# A nanobody against a helix-turn-helix domain protein

The surface this nanobody covers is a patch of helices and adjoining loops on a bacterial helix-turn-helix domain protein. All structures and binding effects described here are inferred by computation, not observed.

Target sequence: MTTHRKRTNTDVRAEKDALYADLERGALTLGQATRRMRKIIGVSQAEYATQILKIYPRVLMAIENDRGNPTLETLEKVAKPFGLKVAFVREKPETREGEQ

Starting nanobody: QVQLQESGGGLVQAGGSLRLSCAKSGRTLNILAMGWFRQAPGKEREFVAAIDLDDGSANYADSVKGRFTILRDKGMNTAYLQMNSLEPEDTAVYYCAAGAILFTNAGQVFFWGQGTQVTVSS

The predicted pose of the binder on its target:
């Protein structure tokens, strides 16, 4: 029988590494990535928006739900604390193997 | 709220050493990096050093490489800045900083300490 361990810095590092891996392969929307960042830190939407990002909570909520029209400045506020920047990526064409 | 408590500043002669420490307390957040910036009178706050609290990797400003060493104590959520071979140009208020990832600029910092004065006399 294994004991349940408290979350550690190593557990948080694993979550961070998984986030970056998912971003690298294009698996996350902006909203999904933003929510993952907040969950890694362990804060509510209100706390993250007001205390860390310095944006309105409704703006953060909209971003996390893939809604709204956030400014570039707002998206950069979300990105910078995790060492990310806002840029274009090329959409991958649908593969022949995955066509059904 | 997270609070950063700094200590270890003071007056030292050129060529001497000081050790700064910074401990995070208050609300438990998943902070993975700690470090220091410094600000001399009339100048902008500049990066000094930062360390990843999990794996111990560190970044240093070029001006302090080889003289300053940043260390962490995983069990205590504390970082230390060992400052050797101090010069009068190192005189500044040193601010502890904390962020989600290893940082090199102020935009990556979530929380700041209140600062501790380091004065290096010739």
């Amino acid at each position: 029988m294994t004991t349940h361990r408290k979350r550690t810095n190593t557990d948080v590092r694993a979550e961070k590494d998984a986030l970056y891996a998912d971003l690298e392969r294009g698996a996350l929307t902006l909203g999904q990535a933003t929510r993952r960042m907040r969950k890694i830190i362990g804060v509510s939407q209100a706390e993250y928006a007001t205390q860390i990002l310095k944006i309105y909570p409704r703006v953060l909520m909209a971003i996390e739900n893939d809604r709204g029209n956030p400014t570039l400045e707002t998206l950069e506020k979300v990105a910078k604390p995790f060492g990310l920047k806002v840029a274009f990526v090329r959409e991958k064409p649908e593969t022949r193997e995955g066509e059904q | 709220q997270v609070q950063l408590q700094e200590s270890g500043g003071g007056l030292v002669q050129a060529g001497g050493s000081l050790r700064l420490s910074c401990a995070k307390s208050g609300r438990t957040l998943n902070i993975l990096a700690m470090g220091w910036f410094r600000q001399a009178p009339g100048k902008e706050r500049e990066f000094v050093a930062a360390i990843d609290l999990d794996d111990g990797s560190a970044n240093y400003a070029d001006s302090v490489k080889g003289r300053f060493t940043i260390l962490r104590d995983k069990g205590m959520n504390t970082a230390y800045l060992q400052m050797n071979s101090l010069e009068p140009e190192d005189t500044a208020v040193y601010y502890c900083a904390a962020g989600a990832i290893l940082f090199t600029n102020a935009g990556q910092v979530f929380f700041w300490g209140q600062g501790t004065q380091v004065t290096v006399s010739s």

Residues are numbered sequentially along each chain, not by an antibody scheme. At the outset, the binder's CDR1 loop lies against target V12 and the stretch from I40 to V43, CDR2 meets target N9 and R13, and CDR3 covers target I41, I52, P81 and F82.

Each round mutates the binder and compares the result with the reference, the best design so far.

## Round 1

Do V to A at position 109 and F to L at position 110 damage predicted binding? They don't; it improves, and both enter the reference.

In CDR3, binder L110 rests against target I41, I52 and P81 just as the phenylalanine did, so this nonpolar patch does not seem to need a ring. Position 109 has no lasting contact before or after, and binder I101 leaves target K16. These contacts do not explain the gain.

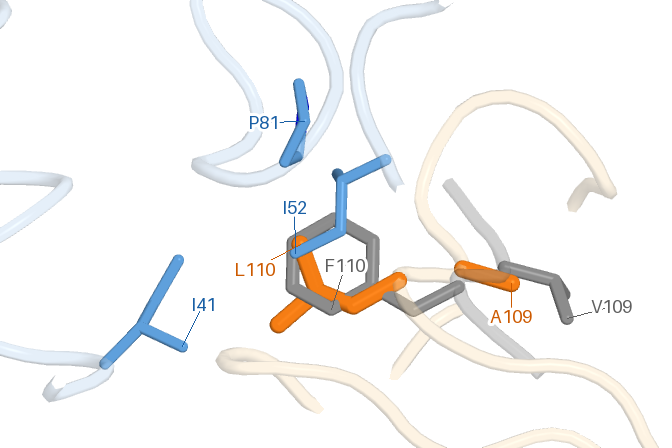
F to L at position 110 and V to A at position 109 near target I41, I52 and P81, with old side chains gray, new ones orange and target residues blue. Dashes in these pictures mark polar contacts in a single prediction; a bond that most other predictions lack is treated as absent in the text.

## Round 2

What does L to Y at position 29 mean for modelled binding? It is enhanced, and the tyrosine stays.

The CDR1 leucine leaned on target V43, whereas the tyrosine only grazes I41, G42 and V43. The mutation acts alone and so earns the credit, but its contacts offer no clear reason.

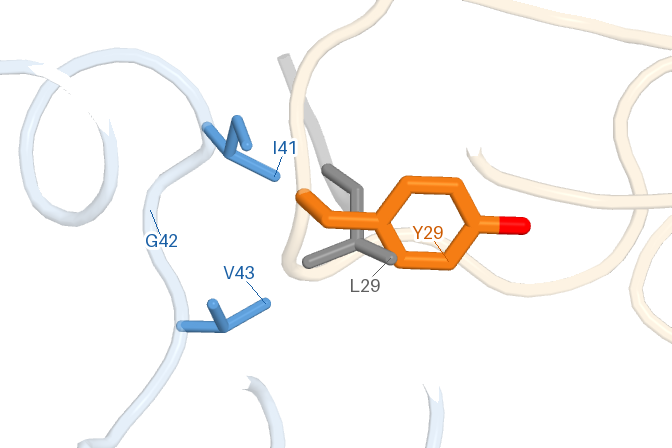
L to Y at position 29, beside target I41, G42 and V43.

## Round 3

Is any binding penalty predicted from D to E at position 52? Yes, there is a penalty, so the reference stands.

Binder D52, in CDR2, forms a salt bridge with target R13. Glutamate has the same charge but is one carbon longer, and here it only brushes R13 and K16. Binder D54 also loses its hold on target N9 and T10. In this setting, the extra length probably misplaces the charge.

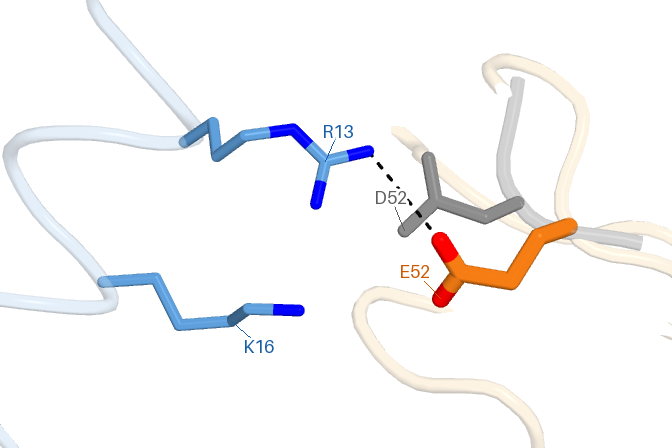
D to E at position 52, with target R13 and K16.

## Round 4

Do T to I at position 28, L to R at position 32 and G to S at position 107 disrupt the modelled association? Yes, severely, and none is kept.

The variant cannot be placed reliably on the target, so its contacts are unknown. In the reference, binder T28 and G107 hardly reach the target, while CDR1's L32 nestles against target N9, V12, R13 and K16. An arginine beside those positive residues is a plausible culprit, though it is not tested alone.

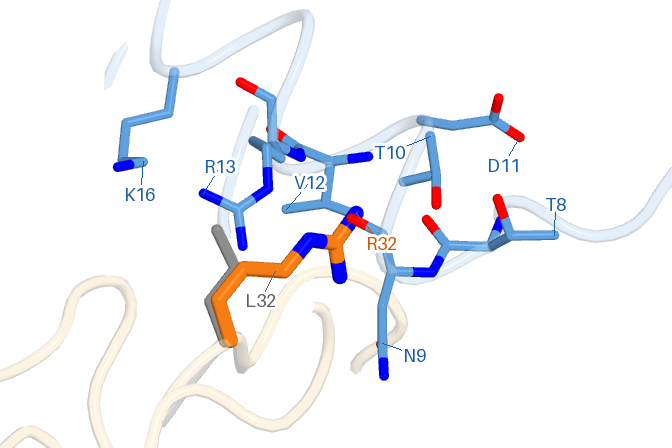
L to R at position 32, overlaid on the earlier design's pose, with target N9, V12, R13 and K16.

## Round 5

Do A to V at position 100 and G to D at position 107 harm computed binding? They don't; it improves, and both are carried forward.

In CDR3, binder V100 keeps the alanine's contact with target F82 and adds a hydrogen bond from its backbone to K16. Where glycine merely skimmed target K80 and P81, D107 lies against K80 and forms a salt bridge with it. These gains apparently outweigh binder D54 letting go of target N9 and T10, and binder D55 losing its bridge to R13.

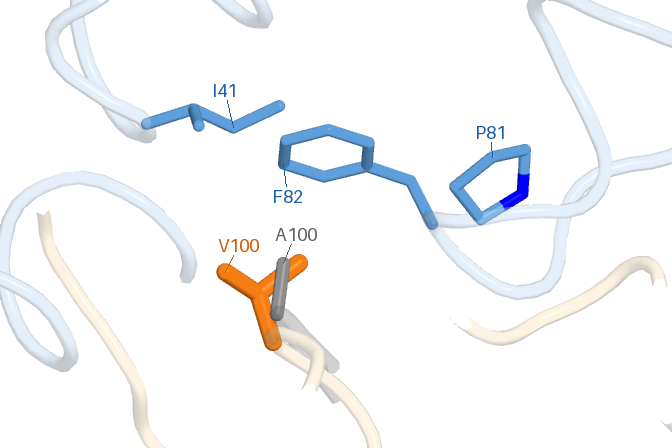
A to V at position 100, near target I41, P81 and F82.

## Round 6

What follows for predicted binding from R to K at position 27 and L to H at position 110? It is greatly reduced, and both are dropped.

Binder R27, in CDR1, has a salt bridge to target E47, but lysine finds no stable partner. H110 hydrogen-bonds to the backbone of target P81 and still touches I41, yet gives up I52, as does binder F111. Binder V100 gains target I41 but loses its bond to K16. A polar ring may suit this greasy patch poorly, although the lost bridge could matter too.

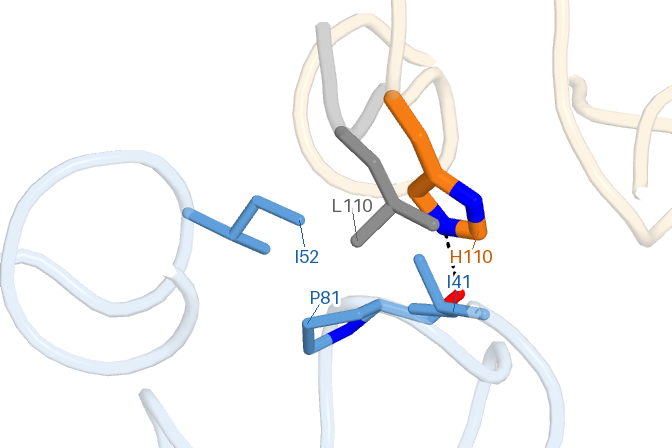
L to H at position 110, with target I41, I52 and P81.

## Round 7

Is a binding penalty expected from R to Y at position 27, I to W at position 101 and D to Q at position 107? Yes, a large one, and the reference is unchanged.

Binder Y27 trades the bridge to target E47 for a hydrogen bond to the G42 backbone. Neutral Q107 still touches target K80 but cannot form a salt bridge. In CDR3, I101 sat on target P81 and F82; tryptophan spreads across K16, Y20 and F82, while neighbouring V100 loses K16 and F82. Lost charge pairs and crowding may both contribute.

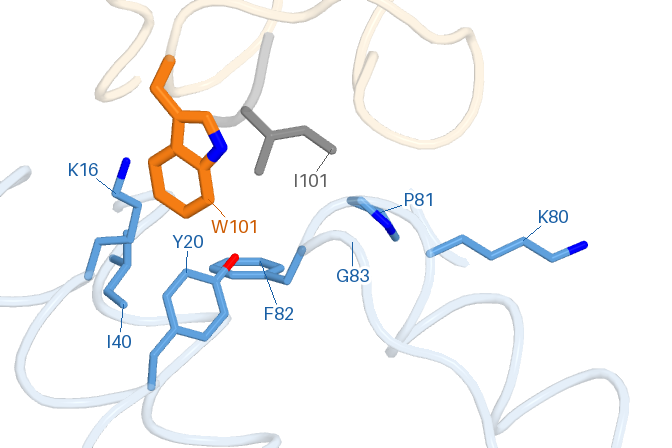
I to W at position 101, among target K16, Y20, P81 and F82.

## Round 8

Do D to E at position 52, L to V at position 53 and I to N at position 101 disrupt the predicted association? No, they promote it, and all three join the reference.

Isoleucine offered only nonpolar contact. Binder N101 still touches target F82, and its amide, which both donates and accepts hydrogen bonds, links to K16, Y20 and the F82 backbone. That makes it the likeliest contributor, though it is not isolated.

In CDR2, V53 remains marginal like the leucine, and D54 gains a hydrogen bond to target N9. E52 now keeps the bridge to R13 that it lost in round 3, so its effect seems to depend on its surroundings.

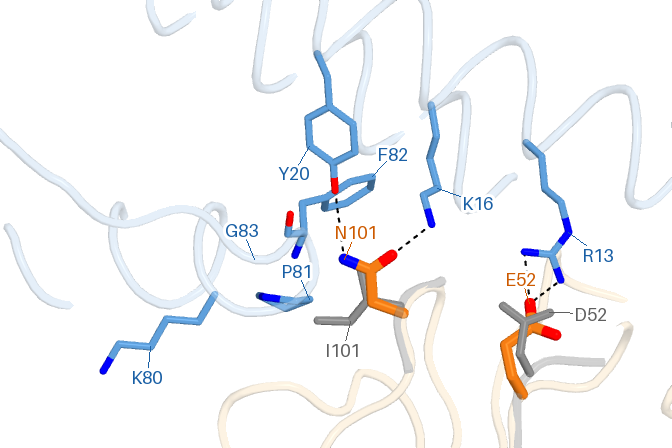
I to N at position 101 and D to E at position 52, with target R13, K16, Y20 and F82.

## Round 9

Do Y to A at position 29 and D to Y at position 54 damage modelled binding? They do; it suffers, and neither is retained.

Binder A29 grazes the same target loop as the tyrosine. The clearer change is in CDR2, where D54 had a hydrogen bond to target N9 and a salt bridge to R13. Y54 only rests against R13, and binder E52 loses its bridge too. Leaving that arginine without these acidic partners probably costs more than new contacts elsewhere repay.

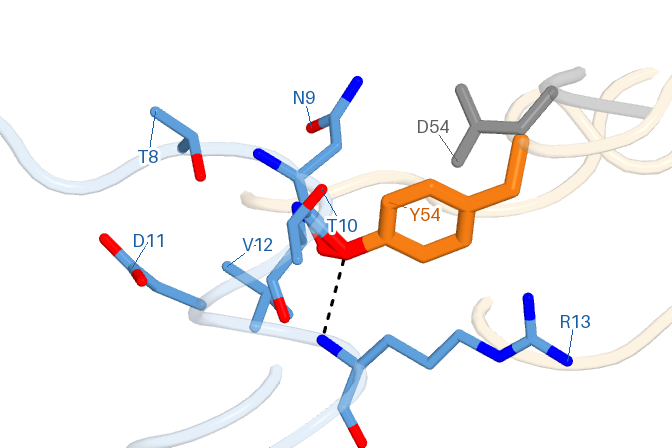
D to Y at position 54, along the target stretch from T8 to R13.

## Round 10

How does computed binding respond to D to G at position 107 and A to P at position 109? It falls sharply, so both are discarded.

Glycine removes the binder's salt bridge to target K80 and leaves only a glancing contact. P109, like the alanine, has no regular partner, but proline restricts the backbone and could reshape CDR3. Binder F111 also leaves target I41. The missing bridge is the most direct explanation.

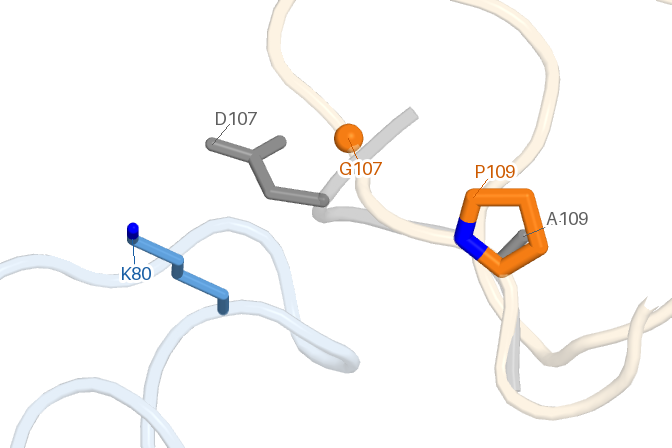
D to G at position 107 and A to P at position 109 near target K80, with the old binder overlaid on the new pose.

## Round 11

Is any binding penalty predicted from V to I at position 100? None, and no real bonus either, so valine stays.

Binder I100 preserves the backbone hydrogen bond to target K16 and the contact with F82, and it also reaches I40. There appears to be room for another carbon but little reward for it.

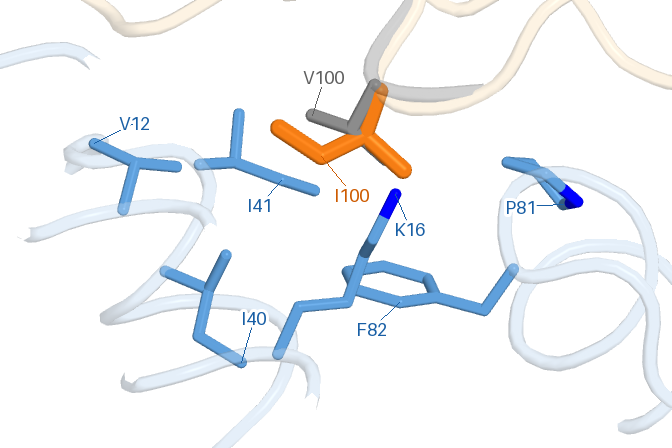
V to I at position 100, with target K16, I40 and F82.

## Round 12

Do N to H at position 30, D to E at position 54 and N to S at position 101 disrupt the modelled association? Yes, they weaken it, and the reference holds.

In CDR1, H30 largely reproduces the asparagine's contacts, touching target V12 and I41 and bonding to the I40 and I41 backbone. E54 keeps the bridge to target R13 but loses N9. The shorter S101 bonds to target K16 and the P81 backbone, giving up Y20 and F82. Similar chemistry at a different length may be the trouble at 54 and 101.

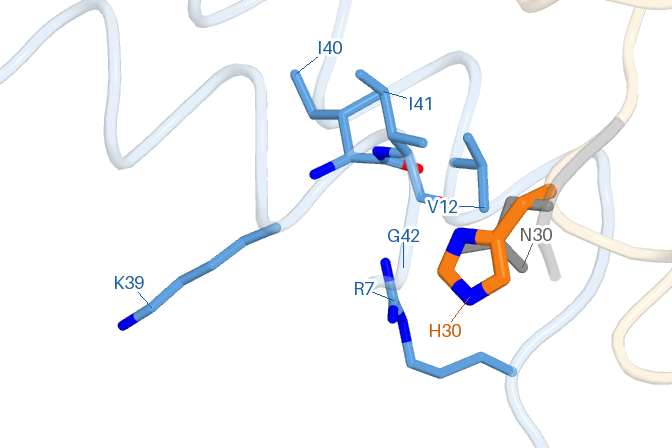
N to H at position 30, beside target V12, I40, I41 and G42.

## Round 13

Do E to D at position 52, N to I at position 101 and L to F at position 110 hurt predicted binding? They do; it suffers, and these reversions are set aside.

Binder D52 still bridges to target R13, and F110 keeps the leucine's partners while adding F82. I101 touches target F82 but has no polar group for K16, Y20 or the F82 backbone. The loss of those hydrogen bonds is the most plausible cause.

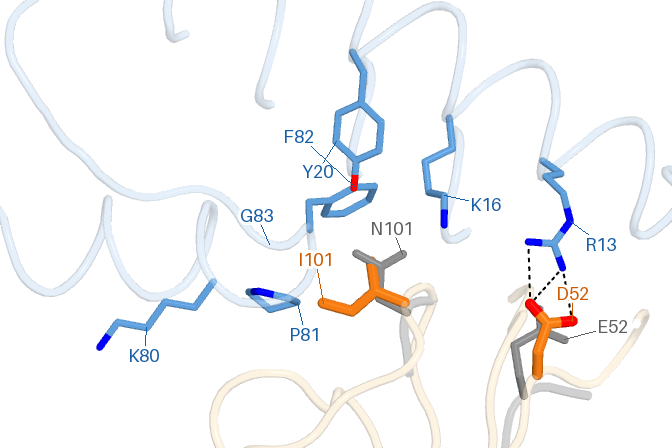
N to I at position 101 and E to D at position 52, with target R13, K16, Y20 and F82.

## Round 14

What do L to R at position 32 and L to I at position 110 do to expected binding? They reduce it greatly, and both leucines remain.

Binder R32 gains a hydrogen bond to target N9 and keeps V12, but leaves R13 and K16, as charge repulsion would suggest. I110, which branches closer to the backbone than leucine, keeps target I52 and P81 but loses I41. Binder F111 loses I41 too, and N101 parts from target F82. Either mutation could be responsible.

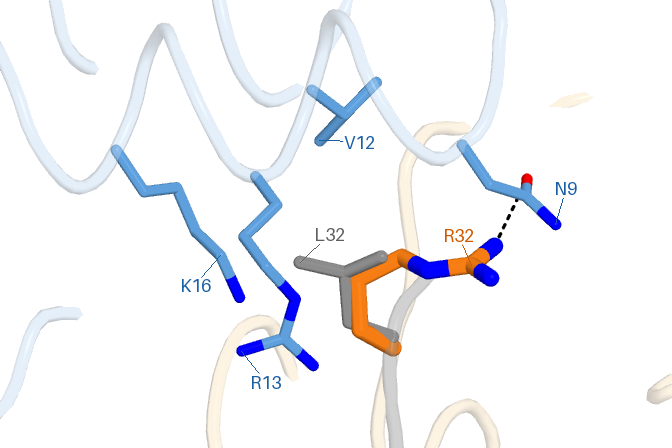
L to R at position 32, with target N9, V12, R13 and K16.

## Round 15

Is there a computed binding penalty from Y to V at position 29 and E to D at position 52? None, and no bonus to speak of, so the reference is kept.

Binder V29 skims target I41, G42 and V43 as the tyrosine does, and D52 maintains the bridge to R13. Unless the two effects cancel, position 29 does not require a ring and either acid now serves at 52.

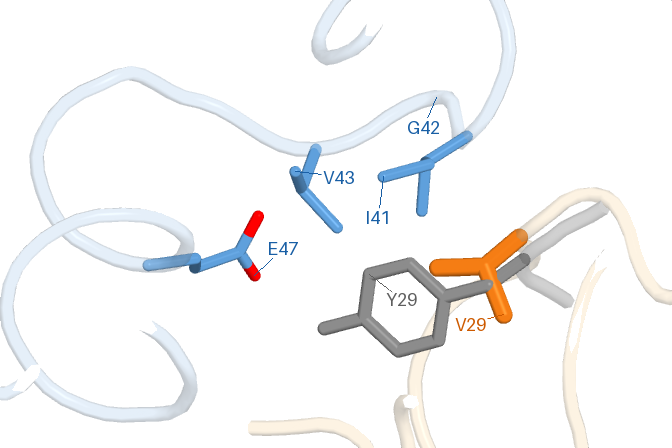
Y to V at position 29, near target I41, G42, V43 and E47.

## Round 16

Do D to Y at position 54 and V to L at position 100 disrupt the predicted association? Yes, they do, and neither is adopted.

As in round 9, binder Y54 only leans on target R13, the bond to N9 disappears, and binder E52 loses its bridge. L100 keeps target K16 and F82 and adds I41, although binder N101 no longer sits against F82. The repeated pattern points toward the tyrosine.

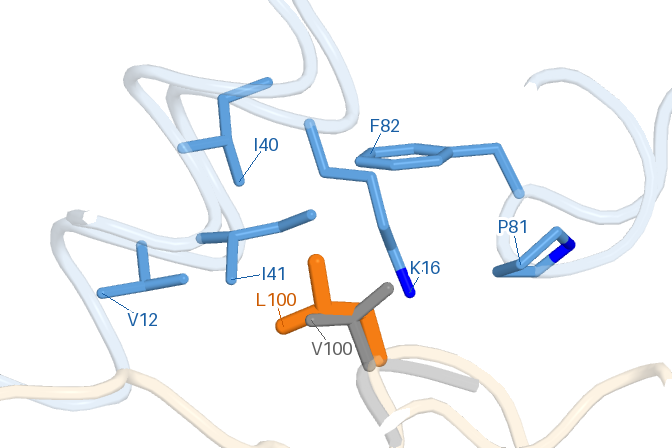
V to L at position 100, with target K16, I41 and F82.

## Round 17

Does D to F at position 107 damage modelled binding? It does, badly, and aspartate stays.

Binder F107 still lies against target K80 but cannot pair with its charge. Further off, binder N101 loses target F82 and binder D54 loses its hydrogen bond to N9. This lone mutation is the clearest evidence that position 107 matters, probably because its salt bridge helps seat CDR3.

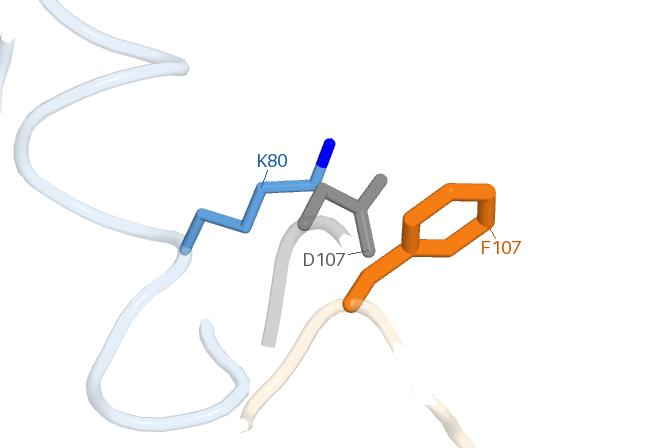
D to F at position 107, next to target K80.

## Round 18

What is the predicted binding consequence of Q to I at position 108 and L to Y at position 110? Binding is much reduced, and both are rejected.

Binder I108 only brushes target K80 and P81, like the glutamine, and Y110 meets the same I41, I52 and P81 as leucine. The losses lie nearby: binder D107 loses its bridge to K80, F111 leaves I41, and N101 no longer rests on F82. The mutations may shift CDR3 as a whole.

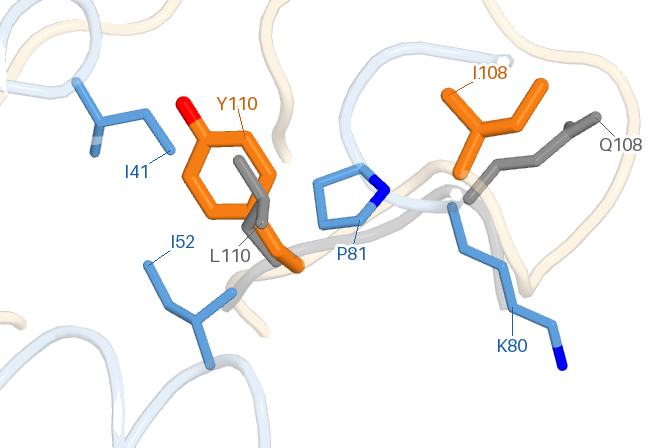
L to Y at position 110 and Q to I at position 108, with target I41, I52, K80 and P81.

## The final design

The best design is the one from round 8. It differs from the start by Y29, E52, V53, V100, N101, D107, A109 and L110. It is predicted to bind far better than the starting nanobody, with a confidently modelled interface.

Final sequence: QVQLQESGGGLVQAGGSLRLSCAKSGRTYNILAMGWFRQAPGKEREFVAAIEVDDGSANYADSVKGRFTILRDKGMNTAYLQMNSLEPEDTAVYYCAAGVNLFTNADQALFWGQGTQVTVSS

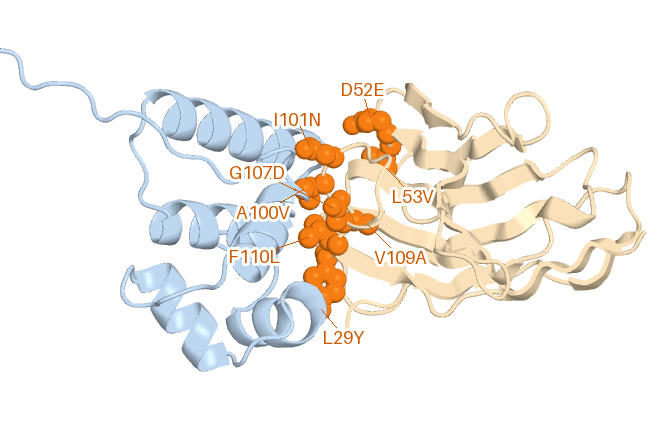
The final complex, with the target pale blue, the binder pale orange and side chains that differ from the start as orange spheres.

## What this target wants

The predictions favor acids facing the target's positive residues. The best-supported choice is aspartate at binder position 107, opposite target K80: every variant that replaces it fares far worse. Target R13 is well served by aspartate at binder 54, which also reaches N9, and an acid at 52, whose preferred length depends on context.

They also favor moderately sized nonpolar side chains on the hydrophobic patches. These are leucine at binder 32 against target V12, valine or isoleucine at 100 against F82, and leucine at 110 against I41, I52 and P81, with binder F111 alongside. Asparagines supply the hydrogen bonds, from binder 30 to the target backbone around I40 and from binder 101 to target K16, Y20 and the F82 backbone.

The predictions argue against arginine at binder 32, tyrosine at 54, replacing the asparagine at 101, and histidine, tyrosine or isoleucine at 110. Each was tried only alongside other mutations, so these warnings are less certain than the case for keeping D107.